Notes on Designing a Minibinder for a TFIIS N-Terminal Domain-Containing Protein

The target is a TFIIS N-terminal domain-containing protein from Myzomyia, and the sequence used may be one domain of it.

Target sequence: MATYDPMMTDFDVIREIKKRKRPWWKGHHSPMICEHLAKSLLVRMEQAAHEDEQLREKGKMVIKKLLLLKEFVEALHKTYLHRELLENGLLRVIGLWIKPAGNCILAFSVIRKRLLGSLLAVAGIEVKHLKQCELPKILMKLRVHKNETRHNRRLANELVNRWVRMVYNIPTRVKREQPRQSDL

The binder is a minibinder of 66 residues, and it is the first reference.

Starting binder sequence: MSTKQILKFLKEVAKELKKSGKMTTAALKKALRAVYKAFGGEDYSPKMDKVIDKVLDVVFDDDDDD

Backbone model:
Amino acid sequence: MATYDPMMTDFDVIREIKKRKRPWWKGHHSPMICEHLAKSLLVRMEQAAHEDEQLREKGKMVIKKLLLLKEFVEALHKTYLHRELLENGLLRVIGLWIKPAGNCILAFSVIRKRLLGSLLAVAGIEVKHLKQCELPKILMKLRVHKNETRHNRRLANELVNRWVRMVYNIPTRVKREQPRQSDL
Amino acid sequence: MSTKQILKFLKEVAKELKKSGKMTTAALKKALRAVYKAFGGEDYSPKMDKVIDKVLDVVFDDDDDD
């Protein structure tokens, strides 16, 4: 057996992907590589949220999430990572990034805007993911928060409405042939 | 990523950082340099300072209503 270490670094994983002389967007990444990428990303994003909370409590400039926001959004556009991100706590971490701090202080509007917009494009969200985090409750608060922007309220409303239909098993009209009114 | 997209993002960030507290121009510039490096993914450049100076001009012009 090779002496290869299964606990690869992010750099090692990227190097393995590039070695495959095919377009990465057309290749199939192994579940191990995708899981490593997802876990590594989410650990760093969670750390940033905790560091920002400590900075806020000390009255210092809250900037750690801002520094990582672009990387987070770019990862959310990688459809091959969606499953592993969701299975490893994506929605919980997004909740940490956007939840109101302390006495209802909102995170930066640009952070909420970018993450909610990207979240609308994440495929494969299931009821189990929604039940294992507080993100739905956080969005319920944001959509009625007096300091929330009109644009971000619309994004939160869209997500909540989509997830309510999913949780309560409300079918879409696409699969139904029976009208609610009499047919005539 | 285009310079125009970076500039637009930095303007949004600068407005929110300025609203979050009273900051010196030096502190705001330092924060914007850090955000620019994270967005651009590379080391300092004279282009970064030009972009940041433009952002500061816009943000402080918007606040000259007083």

Every structure here is computed, and so is every judgement of whether a swap helps, harms or leaves binding alone; nothing was measured.

Trial 1 makes one swap, Val35Ala. If it is made, the binder is predicted to bind the target worse, so the reference stays. Val35 sits on the binder's second helix, where its side chain rests against the target's Ile63. With alanine there, the model gives no reliable placement, so the new contacts cannot be read. A likely reason is size: alanine is also nonpolar but smaller, and offers Ile63 less surface.

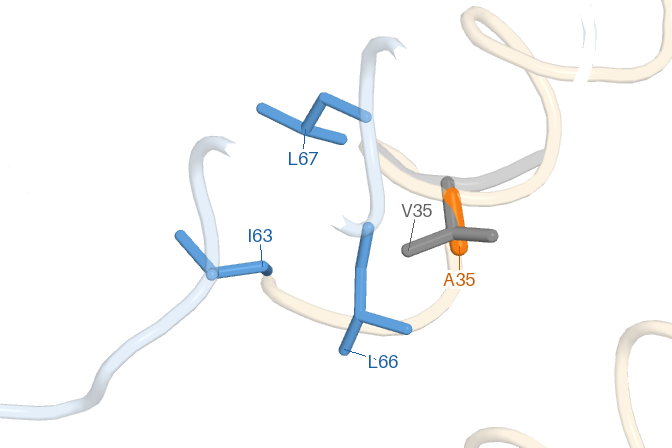
Close-up of Val35Ala laid onto the earlier design's pose, with target residues Ile63, Leu66 and Leu67; the old side chain is gray, the new one orange and the target blue. Throughout, dashed lines are the polar contacts of just the one model drawn; the description keeps to bonds found in a majority of the models.

Trial 2 turns to the first helix with Glu12Arg. The variant probably binds about as strongly as the reference, which is kept. Glu12 only grazes the target's Val110, whereas Arg12 lies firmly against it. Elsewhere, the binder's Leu17 loses its contact with the target's Met61. The gain and the loss may simply offset each other.

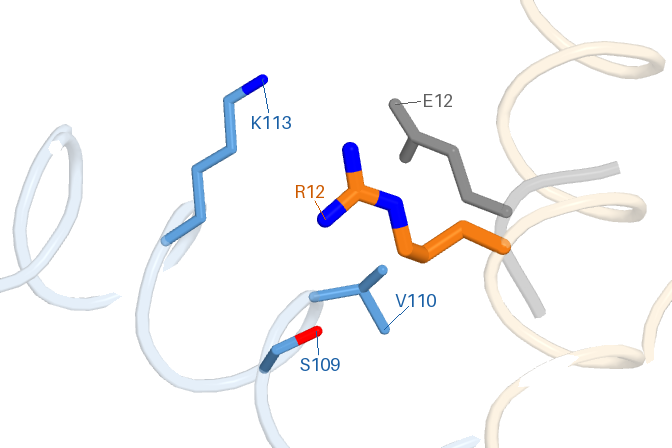
Close-up of Glu12Arg with target residues Ser109, Val110 and Lys113.

Trial 3 combines Met1Glu, Ala34Ile and Val35Lys. Should these be made, recognition of the target is predicted to deteriorate, and the reference is unchanged. Before the swaps, Met1 has no lasting contact, Ala34 lightly meets the target's Leu67, and Val35 covers Ile63. None of the three new side chains is placed reliably. Lysine puts a charge where a nonpolar side chain met a nonpolar partner, which may contribute, but the trial cannot separate the three.

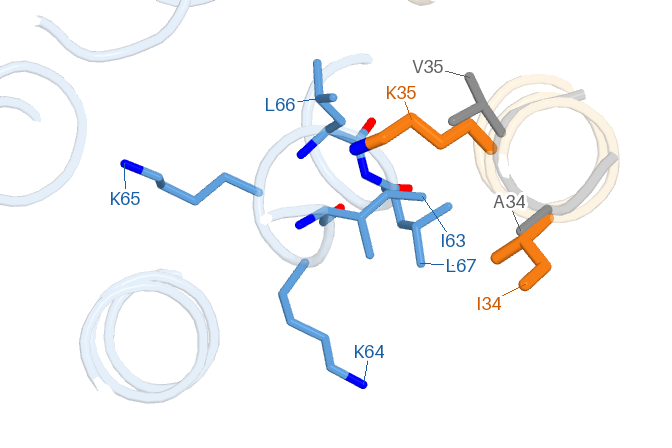
Close-up of Val35Lys and Ala34Ile laid onto the earlier design's pose, with target residues Ile63, Lys64, Lys65, Leu66 and Leu67.

Trial 4 combines Phe9Trp, Leu17Glu and Phe39Tyr. The triple variant vs. the reference: weaker, by prediction, so it is set aside. In the reference, Phe9 contacts the target's Val110, Leu17 nestles among Met61, Leu66 and Phe108, and Phe39 lies on Lys70. The model cannot settle any of the replacements. The suspicion falls on Leu17Glu, since a charged side chain is a poor match for three nonpolar neighbors, but the other two swaps may share the blame.

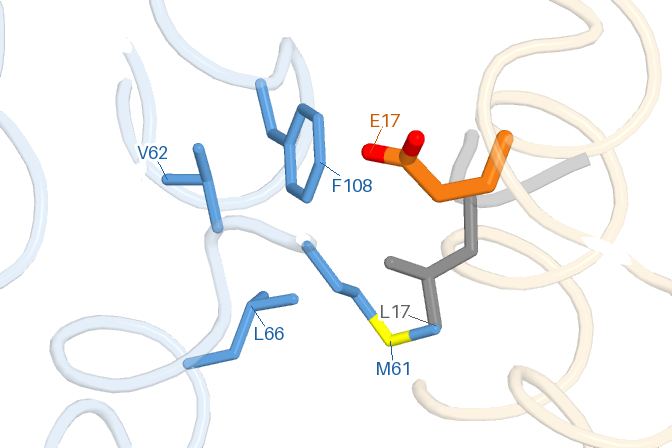
Close-up of Leu17Glu laid onto the earlier design's pose, with target residues Met61, Val62, Leu66 and Phe108.

Trial 5 makes a single swap on the second helix, Phe39Glu. The binder bearing it outperformed the reference by a wide margin in the predictions, and it becomes the new reference. Phe39 had lain against the target's Lys70. Glu39 instead forms a salt bridge with the target's Arg114, while its backbone hydrogen-bonds to Lys70. The inference is one of charge: an acidic side chain suits a spot flanked by two basic residues better than a nonpolar ring does. Because the swap is made alone, the predicted gain belongs to it.

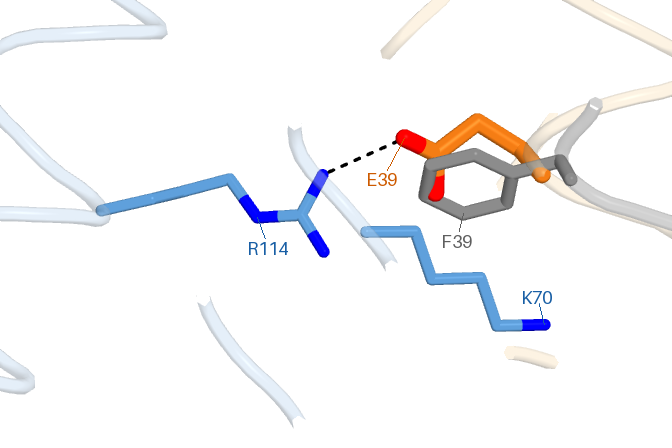
Close-up of Phe39Glu with target residues Lys70 and Arg114.

Trial 6 combines Glu12His, Leu17Ile and Ala27Val. In the presence of all three, binding to the target appears greatly diminished in the model, and the reference holds. There, Glu12 now rests on the target's Val110, Leu17 touches Met61 and Phe108, and Ala27 only skims Met61. The replacements have no dependable positions. Isoleucine is as nonpolar as leucine and similar in size, so simple chemistry does not account for so large a drop, and the contacts do not explain it either.

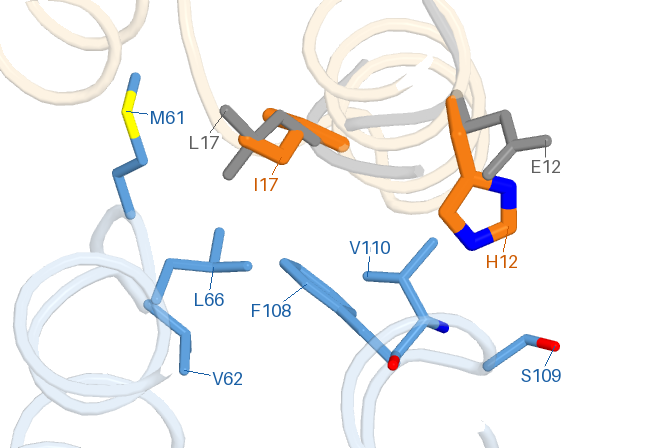
Close-up of Leu17Ile and Glu12His laid onto the earlier design's pose, with target residues Met61, Val62, Leu66, Phe108, Ser109 and Val110.

Trial 7 combines Phe9Ser, Leu17Asp and Leu28Phe. If these are made, the binder is predicted to bind the target far worse, and they are not kept. Phe9 had covered the target's Leu69 and Val110, Leu17 had met Met61 and Phe108, and Leu28 had lightly approached Met61. No new contact can be read with confidence. Plausibly, the first helix gives up too much nonpolar surface, as serine is small and polar and aspartate is charged. Which swap costs most remains open.

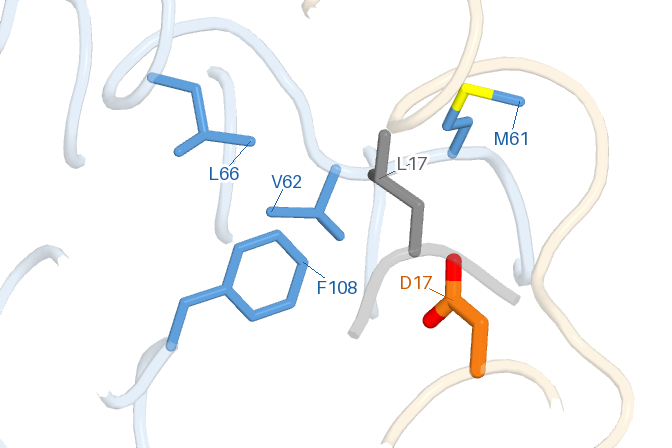
Close-up of Leu17Asp laid onto the earlier design's pose, with target residues Met61, Val62, Leu66 and Phe108.

Trial 8 pairs Glu16Arg on the first helix with Ala38Leu on the second. The double variant probably binds much less strongly, and the reference stands. Glu16 had sat against the target's Phe108 and Ser109, its side chain hydrogen-bonding to the backbone of Ser109; Ala38 had sat close to Leu67. Neither new side chain is placed reliably. Leucine is much bulkier than alanine and may not fit so near Leu67, but Glu16Arg, which reverses a charge, could matter as much.

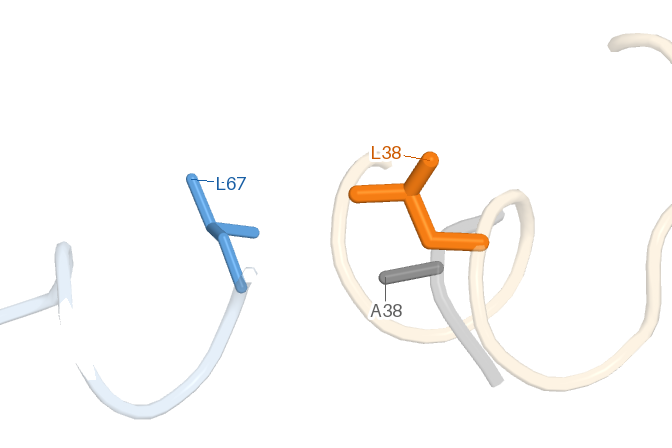
Close-up of Ala38Leu laid onto the earlier design's pose, with target residue Leu67.

Trial 9 combines Leu17Tyr, Gly21Trp and Tyr36Phe. Should these be made, recognition of the target is predicted to improve, and the triple variant becomes the reference. Tyr17 keeps Leu17's contacts with the target's Met61 and Phe108, adds Leu66, and hydrogen-bonds through its side chain to the backbone of Val62. Trp21, near the end of the first helix, covers Lys60, Met61 and Val62, where glycine had touched nothing. Residue 36 has no steady contact before or after. The added aromatic surface is the likely source of the gain, though positions 17 and 21 were not tested separately.

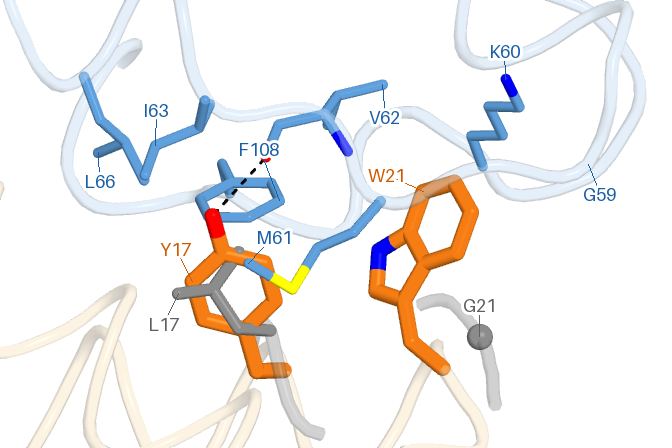
Close-up of Leu17Tyr and Gly21Trp with target residues Gly59, Lys60, Met61, Val62, Ile63, Leu66 and Phe108.

Trial 10 introduces two prolines, Met23Pro in the loop and Ala31Pro in the second helix. The double variant vs. the reference: stronger, by prediction, and it is carried forward. Pro23 keeps the contact with the target's Met61, while Pro31 only brushes Met61 and Ile63. The gains lie elsewhere: Trp21 reaches Phe108 and hydrogen-bonds to the backbone of Lys60, and Val13 also meets Phe108. Against that, Glu16 loses a hydrogen bond to the backbone of Val110. Proline stiffens a chain, which may help hold the binder's shape, but the contacts alone do not prove it.

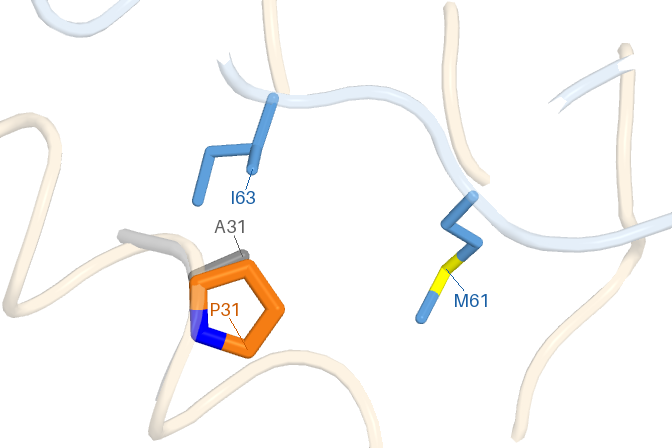
Close-up of Ala31Pro with target residues Met61 and Ile63.

Trial 11 pairs Met1Asp with Glu12Trp. The binder bearing both underperformed the reference by a large margin in the predictions, so neither is adopted. Met1 had only a fleeting contact with the target's Arg114, and Glu12 had rested on Val110. Neither replacement settles into a trustworthy position. Tryptophan is far larger than glutamate and may be hard to accommodate beside Val110, but the effect of Met1Asp is not isolated.

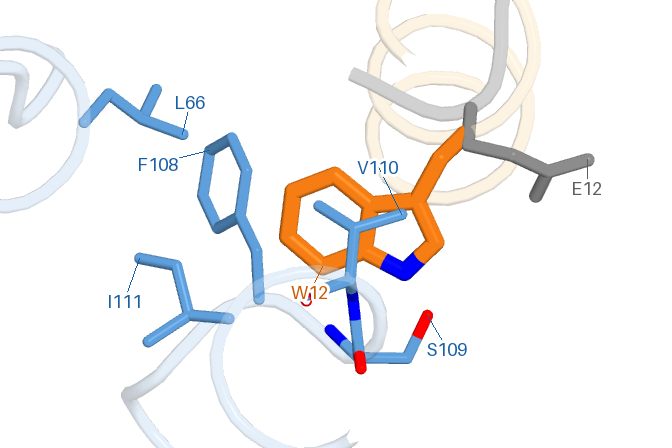
Close-up of Glu12Trp laid onto the earlier design's pose, with target residues Leu66, Phe108, Ser109, Val110 and Ile111.

Trial 12 pairs Glu12Tyr with Glu16Ala. In the presence of both, predicted binding to the target appears severely diminished, and the reference remains. Glu12 had contacted the target's Val110. Glu16 had lain against Phe108 and Ser109, hydrogen-bonding to Ser109 through both that residue's backbone and its side chain. The new contacts cannot be read. Alanine's side chain cannot form hydrogen bonds, so losing those to Ser109 is a reasonable suspect, with Glu12Tyr a possible accomplice.

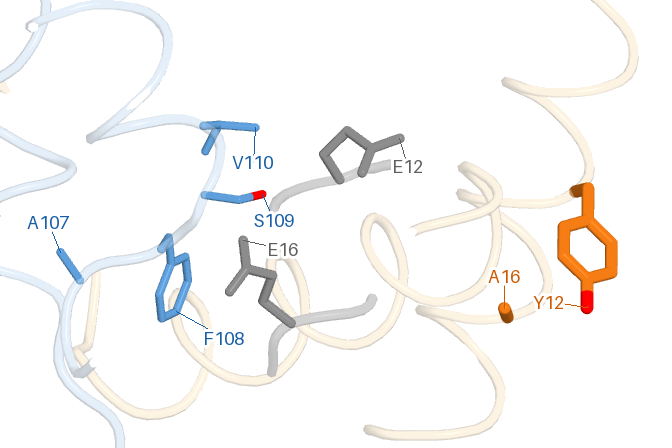
Close-up of Glu16Ala and Glu12Tyr laid onto the earlier design's pose, with target residues Ala107, Phe108, Ser109 and Val110.

Trial 13 pairs Phe9Met with Ala34Arg. If both are made, the binder is predicted to bind the target about equally well, and the reference is retained. Phe9 had touched the target's Leu69, Val110 and Arg114; Met9 keeps only Val110. Arg34 makes fuller contact with Ile63 and Leu67 than alanine did, but it brings a positive charge near the target's Lys64. Glu12 also leaves Val110, and Trp21 leaves Phe108. Arginine's extra reach may be paying for the contacts lost.

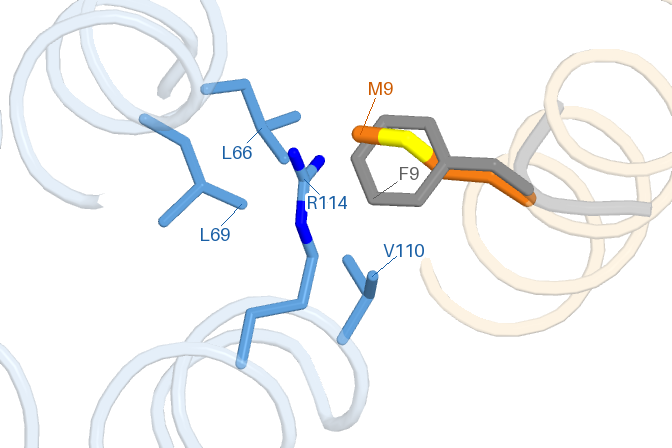
Close-up of Phe9Met with target residues Leu66, Leu69, Val110 and Arg114.

Trial 14 combines Gln5Glu, Ser20Gln and Ala34Arg. The triple variant probably binds about as strongly, and the reference does not change. Residue 5 has no steady contact either way. Gln20, by contrast, hydrogen-bonds to the target's Arg56 and to the backbone of Leu106, where serine had no steady contact. Arg34 again lies along Ile63 and Leu67 with Lys64 nearby, and Glu16 loses its packing against Ser109. The repulsion expected between Arg34 and Lys64 may cancel some of the gain.

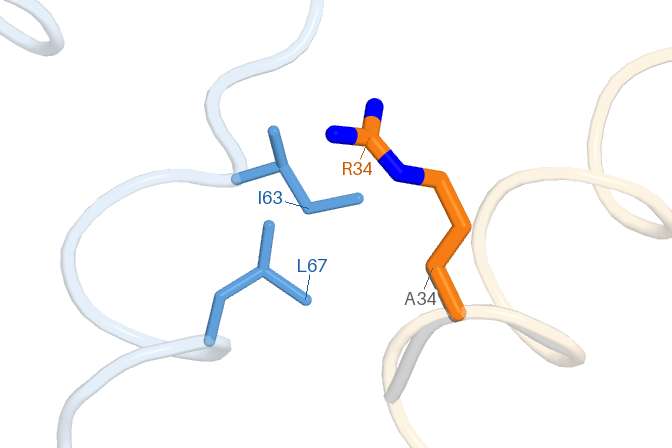
Close-up of Ala34Arg with target residues Ile63 and Leu67.

Trial 15 tests Phe9Met alone. Should it be made, recognition of the target is predicted to continue essentially unaltered, and the reference keeps its phenylalanine. As before, methionine holds the target's Val110 but gives up Leu69 and Arg114, and the contacts of Glu12 with Val110 and Trp21 with Phe108 disappear. Methionine is also large and nonpolar, which may be enough at this position. The lost contacts would suggest a penalty, yet none is predicted: a contact list is not a measure of strength.

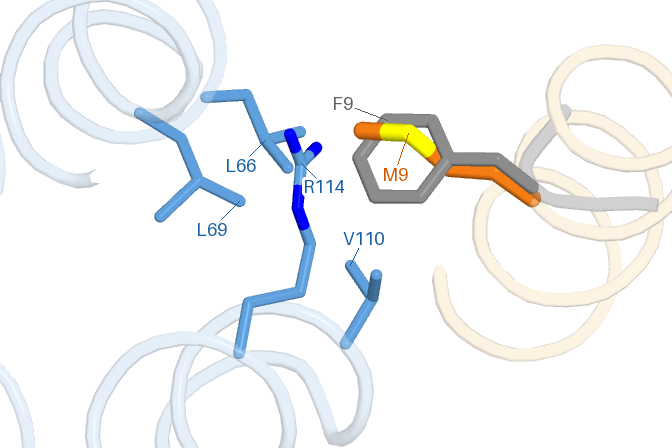
Close-up of Phe9Met as a single swap, with target residues Leu66, Leu69, Val110 and Arg114.

Trial 16 pairs Tyr17Lys with Ala34Arg. The double variant vs. the reference: much weaker, by prediction, so it is discarded. Tyr17 had contacted the target's Met61, Leu66 and Phe108 and hydrogen-bonded to the backbone of Val62. Neither new side chain can be placed with confidence. Arg34 was tolerated in two earlier combinations, so Tyr17Lys is the likelier culprit, as it sets a charge among nonpolar residues.

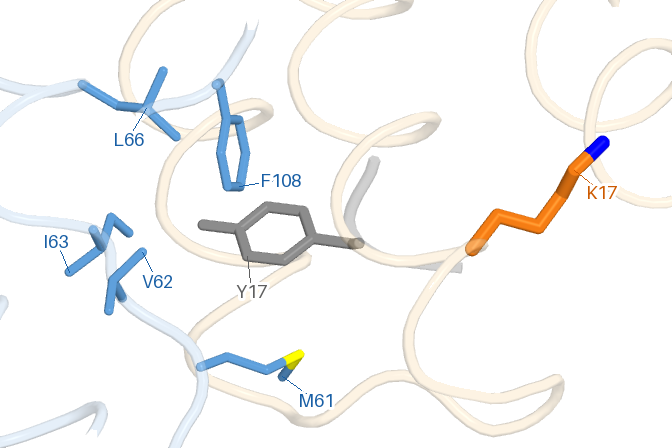
Close-up of Tyr17Lys laid onto the earlier design's pose, with target residues Met61, Val62, Ile63, Leu66 and Phe108.

Trial 17 pairs Lys19Ala with Ser20Gln, both on the first helix. The binder bearing them performed about like the reference in the predictions, so the reference stands. Residue 19 has no steady contact before or after, while Gln20 hydrogen-bonds to the target's Arg56. A single polar contact of this kind may add little, since water can satisfy the same groups when the partners are apart.

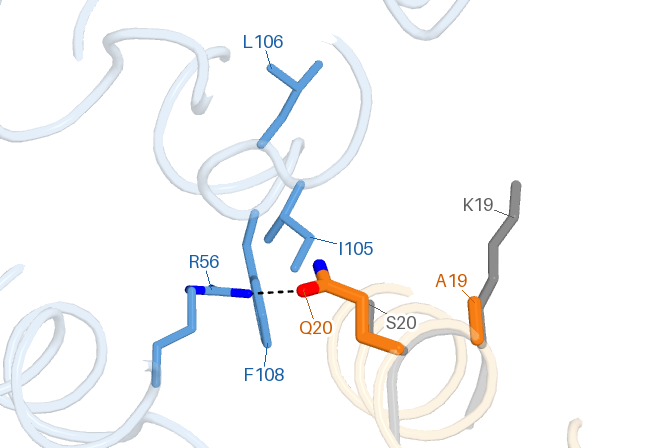
Close-up of Ser20Gln and Lys19Ala with target residues Arg56, Ile105, Leu106 and Phe108.

The best design overall is therefore the one carried forward from trial 10. It combines Phe39Glu, Leu17Tyr, Gly21Trp, Tyr36Phe, Met23Pro and Ala31Pro, and is predicted to bind far better than the starting binder.

Final binder sequence: MSTKQILKFLKEVAKEYKKSWKPTTAALKKPLRAVFKAEGGEDYSPKMDKVIDKVLDVVFDDDDDD

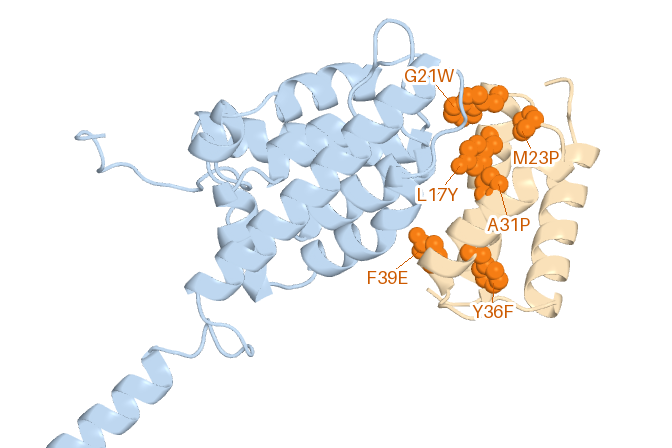
The whole final complex, with the target pale blue, the binder pale orange, and the side chains that differ from the start shown as orange spheres.

What does this target want from a binder? The predictions favor a first helix that lays nonpolar and aromatic side chains over the target's Met61, Leu66, Phe108 and Val110. Position 17 is central: tyrosine is favored, though it came in with other swaps, while glutamate, aspartate, lysine and even isoleucine appear only in losing combinations. Tryptophan at 21 extends the cover across Lys60 to Val62. Position 9 needs a large nonpolar side chain; phenylalanine and methionine are predicted to serve equally.

Polar side chains earn their place at particular spots. Glutamate is strongly favored at 39, facing Lys70 and Arg114. Glutamate at 16 is best kept for Ser109, as both replacements fell in losing pairs. At 12, glutamate works and arginine matched it in an earlier reference, while histidine, tryptophan and tyrosine appear only in losing combinations.

On the second helix, valine is favored at 35, since alanine alone weakens predicted binding. Alanine at 38 is the safer choice beside Leu67. Position 34 tolerates arginine, without predicted benefit. The prolines at 23 and 31 are favored as a pair, and neither has been tested alone.

Above all, the predictions advise against placing charge in the nonpolar patch around Met61, Leu66 and Phe108, and against trading away Glu39 or Glu16, whose polar contacts suit their surroundings.